The target was a PepSY domain-containing protein from Saccharospirillum, possibly a single domain of the full protein. The binding site spanned a helix, neighbouring strands and the loops that adjoin them, and the binder was an antibody Fv with heavy and light variable domains.

Target sequence: MLRLLGLTLATALYTVMLTAPVSAENHPCTGAGLPLTTEGAVVQAAECLYSGRVVKVERAGSGSNWVYRLRILLEGGRVRSVDFDPASGQPVNPADRP

Starting design: VH: EVQLVQSGAEVKKPGSSVKVSCKASGGSKSRTVINWVRQAPGQGLEWMGGIDPLLDKANYAQKFQGRVTITADESTSTAYMELSSLRSEDTAVYFCARDDYSPYEVKSIWGQGTMVTVSS VL: QSVLTQPPSASGTPGLRVTISCSGSSSNLGKYSLNWYQHLPGTAPKLLIHSANVRPSGVPDRFSGSKSGTSASLAISGLQSEDEADYYCAATDYAKNIMVFGGGTKLTVL

The two are predicted to dock like this:
Amino acid sequence: MLRLLGLTLATALYTVMLTAPVSAENHPCTGAGLPLTTEGAVVQAAECLYSGRVVKVERAGSGSNWVYRLRILLEGGRVRSVDFDPASGQPVNPADRP
Amino acid sequence: EVQLVQSGAEVKKPGSSVKVSCKASGGSKSRTVINWVRQAPGQGLEWMGGIDPLLDKANYAQKFQGRVTITADESTSTAYMELSSLRSEDTAVYFCARDDYSPYEVKSIWGQGTMVTVSS
Amino acid sequence: QSVLTQPPSASGTPGLRVTISCSGSSSNLGKYSLNWYQHLPGTAPKLLIHSANVRPSGVPDRFSGSKSGTSASLAISGLQSEDEADYYCAATDYAKNIMVFGGGTKLTVL
Repeated sequence: MLRLLGLTLATALYTVMLTAPVSAENHPCTGAGLPLTTEGAVVQAAECLYSGRVVKVERAGSGSNWVYRLRILLEGGRVRSVDFDPASGQPVNPADRP
Repeated sequence: EVQLVQSGAEVKKPGSSVKVSCKASGGSKSRTVINWVRQAPGQGLEWMGGIDPLLDKANYAQKFQGRVTITADESTSTAYMELSSLRSEDTAVYFCARDDYSPYEVKSIWGQGTMVTVSS
Repeated sequence: QSVLTQPPSASGTPGLRVTISCSGSSSNLGKYSLNWYQHLPGTAPKLLIHSANVRPSGVPDRFSGSKSGTSASLAISGLQSEDEADYYCAATDYAKNIMVFGGGTKLTVL
């Protein structure tokens, strides 16, 4: 029983890797597919992660090296500025994670 | 300062629809979500739904799902709430509301309210 | 849909302190942003508290809010006769853009 399940699991993983060359990941808070492709999806991800309201969205940086800069109103009235990476759906700086 | 101006009072027959407008004037272009809240006589405040133009998406309270449609026209700064299959229990004052944000301030902006009377 | 529970009525004595409770669940108050509104019938509601405990400008400092776990409270100190009104807690799930009001509390000043 366990040996048959082990074989089927290995075969299934191999088949999935061959038929889906890039593993699709979902955002852990919103469930949206990664990378996030819209400003709206980034805002939703941030509001979910921080349990706060994104009150402003800015573009930080220039050319192809820009990120979303979000200003987030949190419980207790604190406003945080967080640079956000659409590819991971997380803050660029790990120290900014909630 | 942002003001929300709603369309005038309406008297409707059961089974018909009503469409209430909410026009924003003045103010900043901060992030906004426009909510619709009603109060029937002798009842509490009730959220009906809201629209986030950033997401191009409206969300509705389950009670109103299928009867309410909320839209926004960014070119005229106007939101709309349409309630169909009206019945006497839909007699209420209908408000639109939004929050305006600045770096250190939240202002909650409410329309003046629109009385909708449903009478047979 | 989430439910926020408030006592239907409360009373307080002028000059003293009154509190109005708001109870929810881990799926709403544990996750959602909490506001308090004052409502006089025939007018639009007025925001008293946002973000659980923050007064917008123009709201007297005798109004305060708190939230802990699945419970929240509005406190009014130095109670005045003009504080007689309906009070609502409201919670917003920002990620889903859904909102819910409590049933409201009619405050009488005795």

All structures and outcomes here were computed, so they describe predicted binding rather than measurements. Numbering runs sequentially along each chain; antibody residues are marked heavy or light, and unmarked residues belong to the target.

At the start, heavy Leu54 and Leu55 lay against the helix between Glu39 and Gln44, and heavy Arg31 formed a salt bridge with Glu47. Heavy Tyr101 covered the strand residues Arg53, Val55 and Leu73. The light chain met Glu47, Cys48, Gly52 and Arg53 through CDR-L3, and the Glu75–Gly76 loop through CDR-L2 and framework light Lys67.

The first round changed heavy leucine 55 to lysine and heavy tyrosine 101 to phenylalanine, and the variant was predicted to bind far worse than the starting design. No reliable bound arrangement emerged. Lysine brought a charge to a position that had packed against Gly40 and Gln44, while phenylalanine removed a hydroxyl beside the strands. Either could have been responsible.

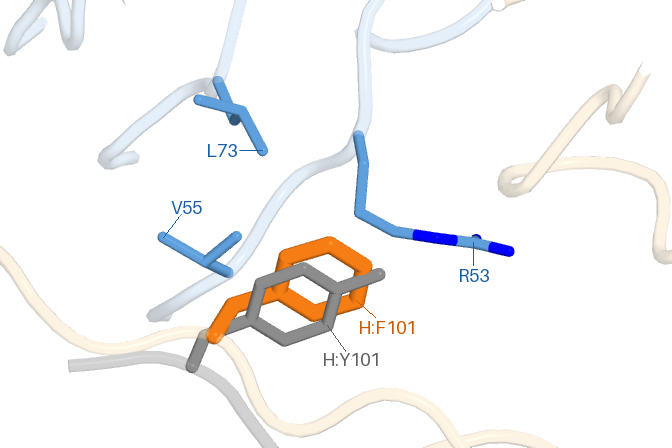
Heavy tyrosine 101 to phenylalanine is overlaid on the earlier pose near target Arg53, Val55 and Leu73, with the old side chain gray, the new one orange and target residues blue. Each close-up shows one of several predicted models, with close polar atoms joined by dashes; the text counts only contacts that most of the models share.

In round two, heavy proline 103 to glutamate was predicted to bind better, and the edit was kept. The proline in CDR-H3 had only grazed Val79, and the glutamate made no consistent contact. Elsewhere, light Lys67 gained packing against Glu75, while the heavy leucines lost Glu39 and Gln44. These contacts did not explain the gain, although removing proline may have freed the loop backbone.

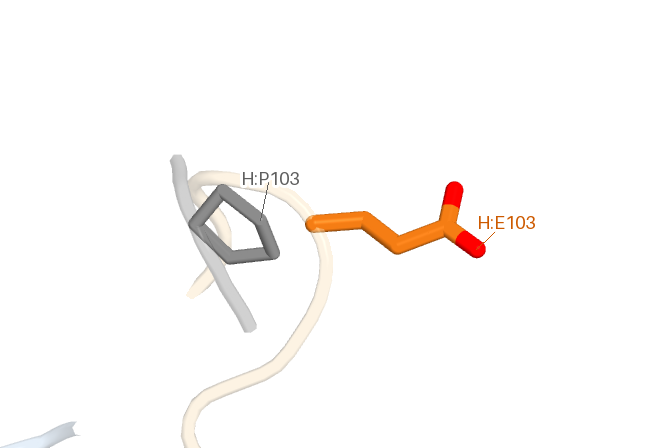
Heavy proline 103 to glutamate is shown with the old binder laid onto the new pose and no target residue close enough to draw.

Round three paired heavy tyrosine 101 to glutamine with light tyrosine 94 to phenylalanine. The pair was predicted to bind better than the best design so far, and both edits were carried forward. Glutamine gave up Val55 and Leu73 but stayed against Arg53. Phenylalanine kept the tyrosine's contacts with Glu47, Gly52 and Arg53 and added Ser51. Heavy Asp52 gained a salt bridge with Arg53 and heavy Arg31 a hydrogen bond to the Val54 backbone, though a few packing contacts lapsed. The slimmer side chains may have let these polar groups meet, but neither edit was tested alone.

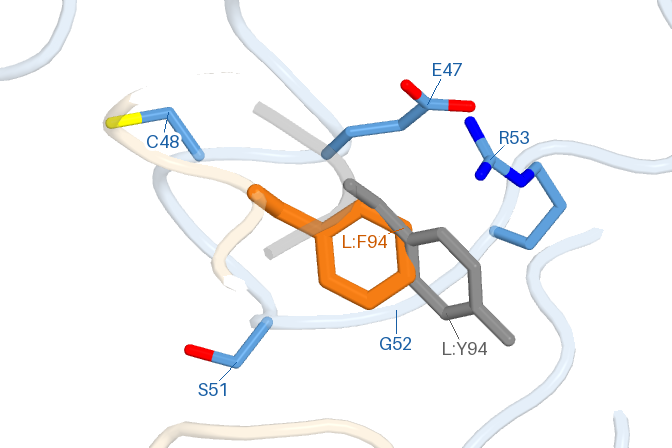
Light tyrosine 94 to phenylalanine is shown beside target Glu47, Cys48, Ser51, Gly52 and Arg53.

Round four combined heavy valine 33 to proline, heavy leucine 54 to phenylalanine, heavy valine 106 to arginine and light asparagine 53 to lysine. Predicted binding was far worse, and the complex could not be modelled with confidence. Heavy Leu54 had packed on Val43, while the other three had merely brushed Arg53, Leu73 and Gly76, respectively. A backbone constraint, a bulky ring and two positive charges arrived together, so their effects could not be separated.

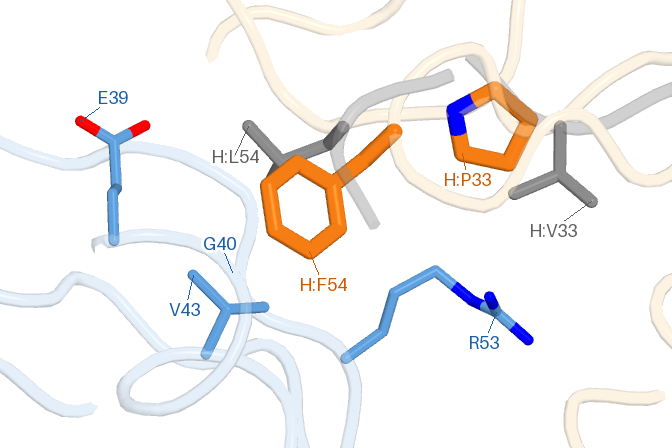
Heavy leucine 54 to phenylalanine and heavy valine 33 to proline are shown with target Glu39, Gly40, Val43 and Arg53.

With heavy leucine 54 to phenylalanine and heavy serine 102 to proline, the design in round five was also predicted to bind far worse. Again there was no dependable pose. The serine had sat at the edge of Val55, and proline could have distorted CDR-H3 there, but the ring beside Val43 was a suspect shared with the previous round.

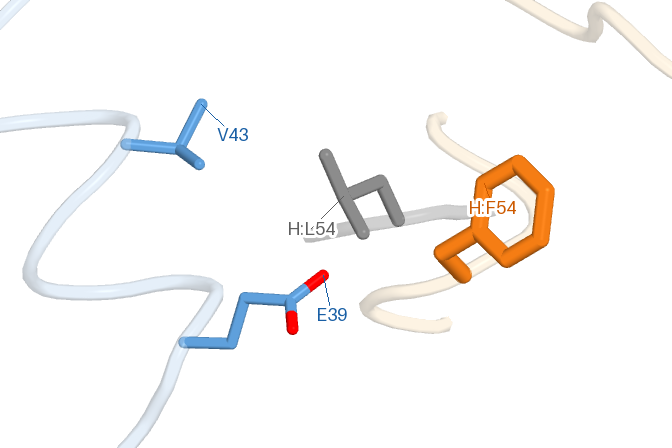
Heavy leucine 54 to phenylalanine is overlaid on the earlier pose near target Glu39 and Val43.

Round six changed only light threonine 92 to valine, which was predicted to bind far worse. The threonine had made marginal contact with Arg53, and the valine made no lasting contact. Heavy Gln101 gained a hydrogen bond to Arg53, but heavy Leu55 lost Val43 and light Phe94 lost Ser51. These small shifts hardly accounted for the drop. Because valine has nearly the shape of threonine, the missing hydroxyl may have supported CDR-L3 or the polar surroundings of Arg53.

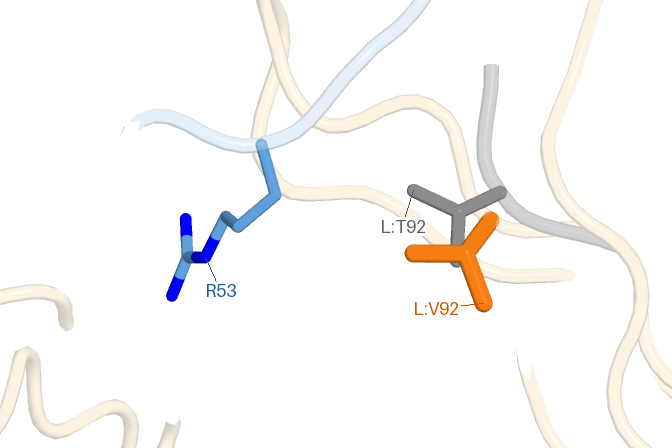
Light threonine 92 to valine is shown near target Arg53.

In round seven, heavy leucine 54 to phenylalanine came with heavy serine 102 to threonine, and the result was predicted to bind far worse. The ring touched more of the helix than leucine had, reaching Glu39 and Gly40 as well as Val43, while threonine still only skimmed Val55. However, heavy Arg31 lost its salt bridge with Glu47 and its packing on Arg53. The broader helix contact may have come at the cost of seating the neighbouring loop.

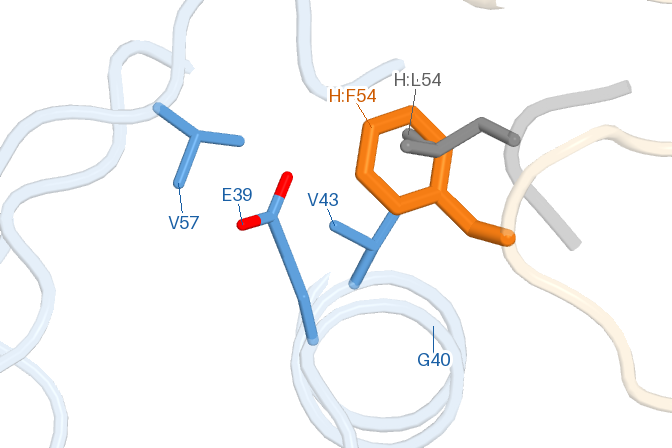
Heavy leucine 54 to phenylalanine is shown with target Glu39, Gly40, Val43 and Val57.

Round eight tested heavy leucine 54 to phenylalanine alone. It was predicted to bind far worse, with no trustworthy pose replacing the leucine's fit against Val43. This edit was therefore enough to produce a loss like those in rounds four, five and seven, leaving its companions there unjudged. The helix face apparently suited a branched aliphatic side chain better than a rigid ring.

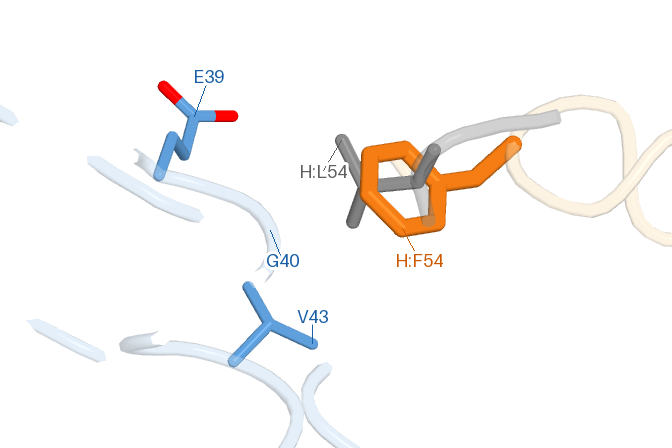
Heavy leucine 54 to phenylalanine is shown against target Glu39, Gly40 and Val43.

Round nine brought together heavy serine 102 to threonine, light tyrosine 32 to methionine, light serine 33 to phenylalanine and light alanine 52 to glycine. This design was predicted to bind better, and all four edits were retained. Light Phe33 packed against target Gly52, Leu73, Leu74 and Glu75, where serine had made no stable contact. Light Gly52 exchanged the alanine's packing on Glu75 for a backbone hydrogen bond, perhaps because losing the methyl allowed a closer approach. Light Met32 and heavy Thr102 stayed peripheral. Arg53 gained hydrogen bonds with heavy Gln101 and the heavy Thr32 backbone, and heavy Glu103 packed on Val79, while a few other contacts fell away. No single edit could be credited.

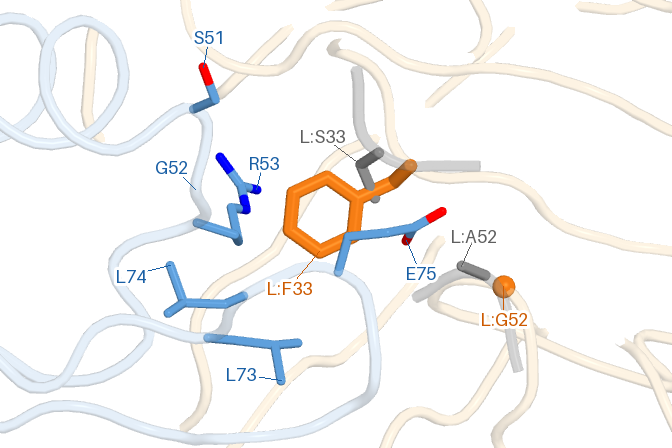
Light serine 33 to phenylalanine and light alanine 52 to glycine are shown with target Ser51, Gly52, Arg53, Leu73, Leu74 and Glu75.

Round ten changed light methionine 32 to lysine, phenylalanine 33 to serine, asparagine 53 to serine and phenylalanine 94 to tyrosine, all in the same chain. Against the best design so far, it was predicted to bind far worse. Light Ser33 lost all the ring's packing, and heavy Thr32 lost its bond to Arg53. Light Lys32 only grazed Glu75, forming no salt bridge, and light Ser53 remained at the fringe of Gly76. Light Tyr94 kept Arg53 and added target Gly52.

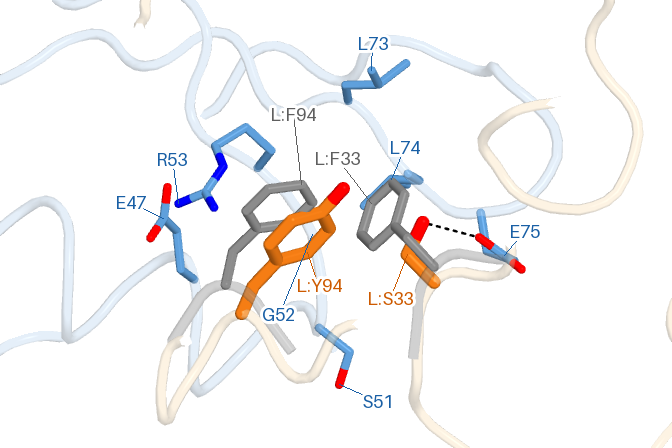
Light phenylalanine 33 to serine and light phenylalanine 94 to tyrosine are shown with target Glu47, Ser51, Gly52, Arg53, Leu73, Leu74 and Glu75.

Round eleven took just light phenylalanine 33 to serine and light asparagine 53 to serine. Predicted binding was about the same, and neither edit was adopted. Light Ser33 replaced the ring's packing with a hydrogen bond to Glu75, and light Ser53 stayed marginal. Arg53 lost its bonds to heavy Thr32, Asp52 and Gln101 but gained one to light Asn97. The ring was thus dispensable here despite its broad contact, which pointed to light Lys32, light Tyr94 or their combination with the serines as the problem in round ten.

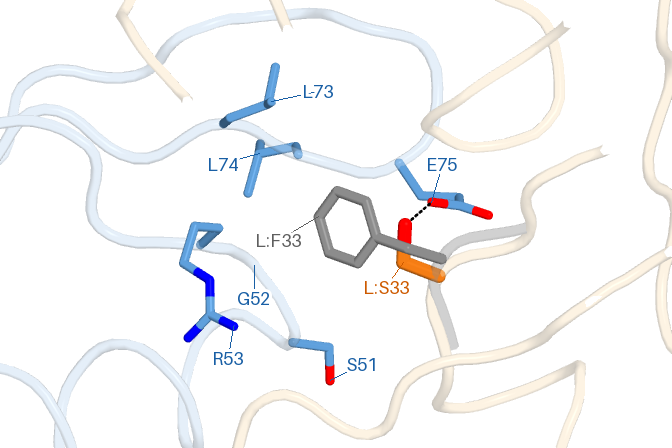
Light phenylalanine 33 to serine is shown beside target Ser51, Gly52, Arg53, Leu73, Leu74 and Glu75.

When round twelve joined heavy leucine 54 to phenylalanine with light phenylalanine 33 to serine, the design was predicted to bind worse. Heavy Phe54 rested on Gly40 instead of Val43, and light Ser33 again bonded to Glu75. Light Phe94 widened its packing, but heavy Arg31 lost Val55, and heavy Thr32 and Asp52 lost their bonds to Arg53. Since the serine had been tolerated in round eleven, the heavy-chain ring was the likelier cause.

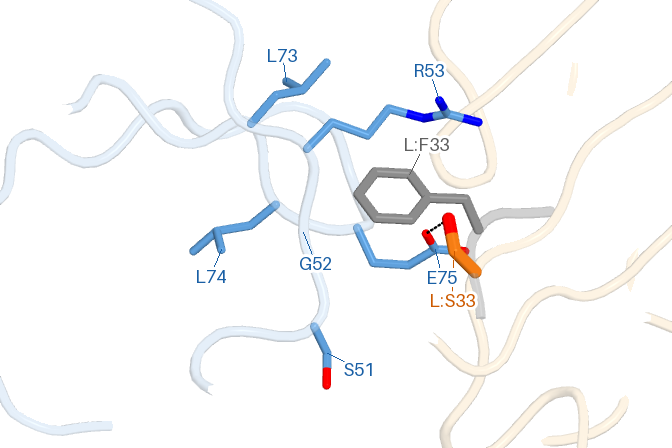
Light phenylalanine 33 to serine is shown with target Ser51, Gly52, Arg53, Leu73, Leu74 and Glu75.

Light asparagine 53 to serine, alone in round thirteen, left predicted binding essentially unchanged and was not kept. Both small polar side chains only brushed Gly76, consistent with a rim position that accepted either.

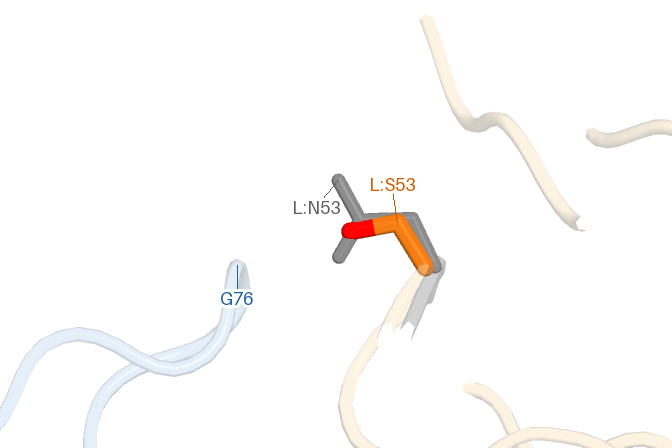
Light asparagine 53 to serine is shown near target Gly76.

Round fourteen changed heavy threonine 32 to glutamine and light glycine 52 to histidine, a pair predicted to bind far worse. Heavy Gln32 lost the backbone hydrogen bond to Arg53. Light His52 packed on Glu75 and hydrogen-bonded to it, but light Leu34 lost its backbone bond to that residue. Heavy Asp52 also lost its salt bridge and heavy Arg31 its packing on Val55, despite added packing on the helix and Gly76. Either larger side chain may have held the backbone away from the target.

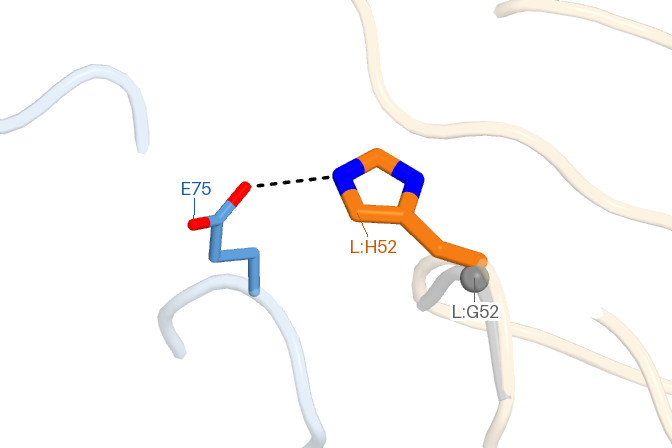
Light glycine 52 to histidine is shown beside target Glu75.

Round fifteen combined heavy arginine 31 to aspartate, heavy glutamine 101 to aspartate, heavy glutamate 103 to tyrosine and light valine 54 to glutamine. The variant was predicted to bind far worse and could not be placed reliably. Heavy Arg31 had sat close to the like-charged Arg53, but it had also paired with Glu47, which aspartate would be expected to repel. Heavy Gln101 had bonded to Arg53, and tyrosine could not replace the salt bridges that heavy Glu103 by then made with Lys56 and Arg71. Light Val54 had only skirted Gly76 and Gly77. Lost charge pairing was a plausible cause, though no edit was isolated.

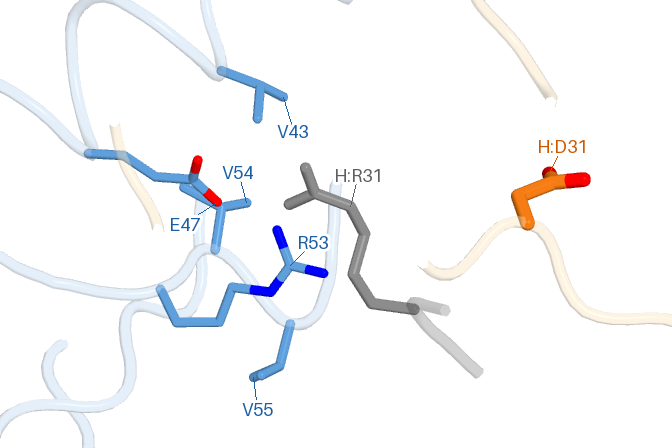
Heavy arginine 31 to aspartate is overlaid on the earlier pose near target Val43, Glu47, Arg53, Val54 and Val55.

The best design overall came from round nine. It carried heavy Gln101, Thr102 and Glu103 with light Met32, Phe33, Gly52 and Phe94, and it was predicted to bind far better than the start, with a confidently modelled interface.

Final design: VH: EVQLVQSGAEVKKPGSSVKVSCKASGGSKSRTVINWVRQAPGQGLEWMGGIDPLLDKANYAQKFQGRVTITADESTSTAYMELSSLRSEDTAVYFCARDDQTEYEVKSIWGQGTMVTVSS VL: QSVLTQPPSASGTPGLRVTISCSGSSSNLGKMFLNWYQHLPGTAPKLLIHSGNVRPSGVPDRFSGSKSGTSASLAISGLQSEDEADYYCAATDFAKNIMVFGGGTKLTVL

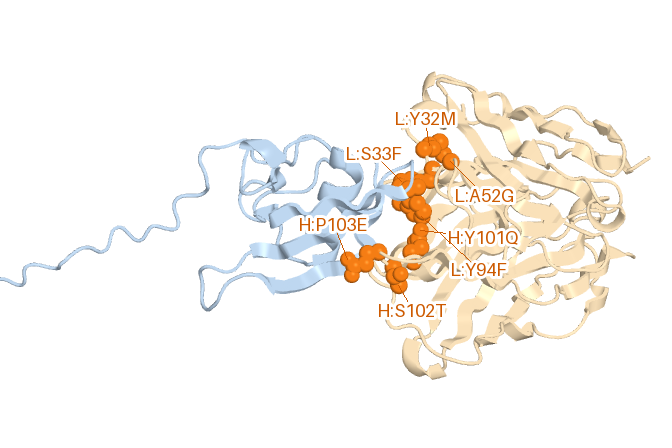
The final complex is shown with the target pale blue, the binder pale orange and side chains that differ from the start as orange spheres.

The predictions favored a binder that surrounded Arg53 with polar partners, here heavy Asp52, heavy Gln101 and the heavy Thr32 backbone, with light Phe94 packed alongside. They favored matching the flanking charges, with heavy Arg31 at Glu47, heavy Glu103 at Lys56 and Arg71, and light Lys67 at Glu75. The helix was served by leucines at heavy 54 and 55, and the Glu75–Gly76 loop by backbone hydrogen bonds from light Leu34, Ser51 and Gly52. Light 33 accepted either a packing ring or a hydrogen-bonding serine, and light 53 either asparagine or serine. The clearest things to avoid were phenylalanine at heavy 54 and valine in place of light Thr92. On weaker evidence from combined edits, the predictions also disfavored reversing the charge at heavy 31 and enlarging heavy 32 or light 52.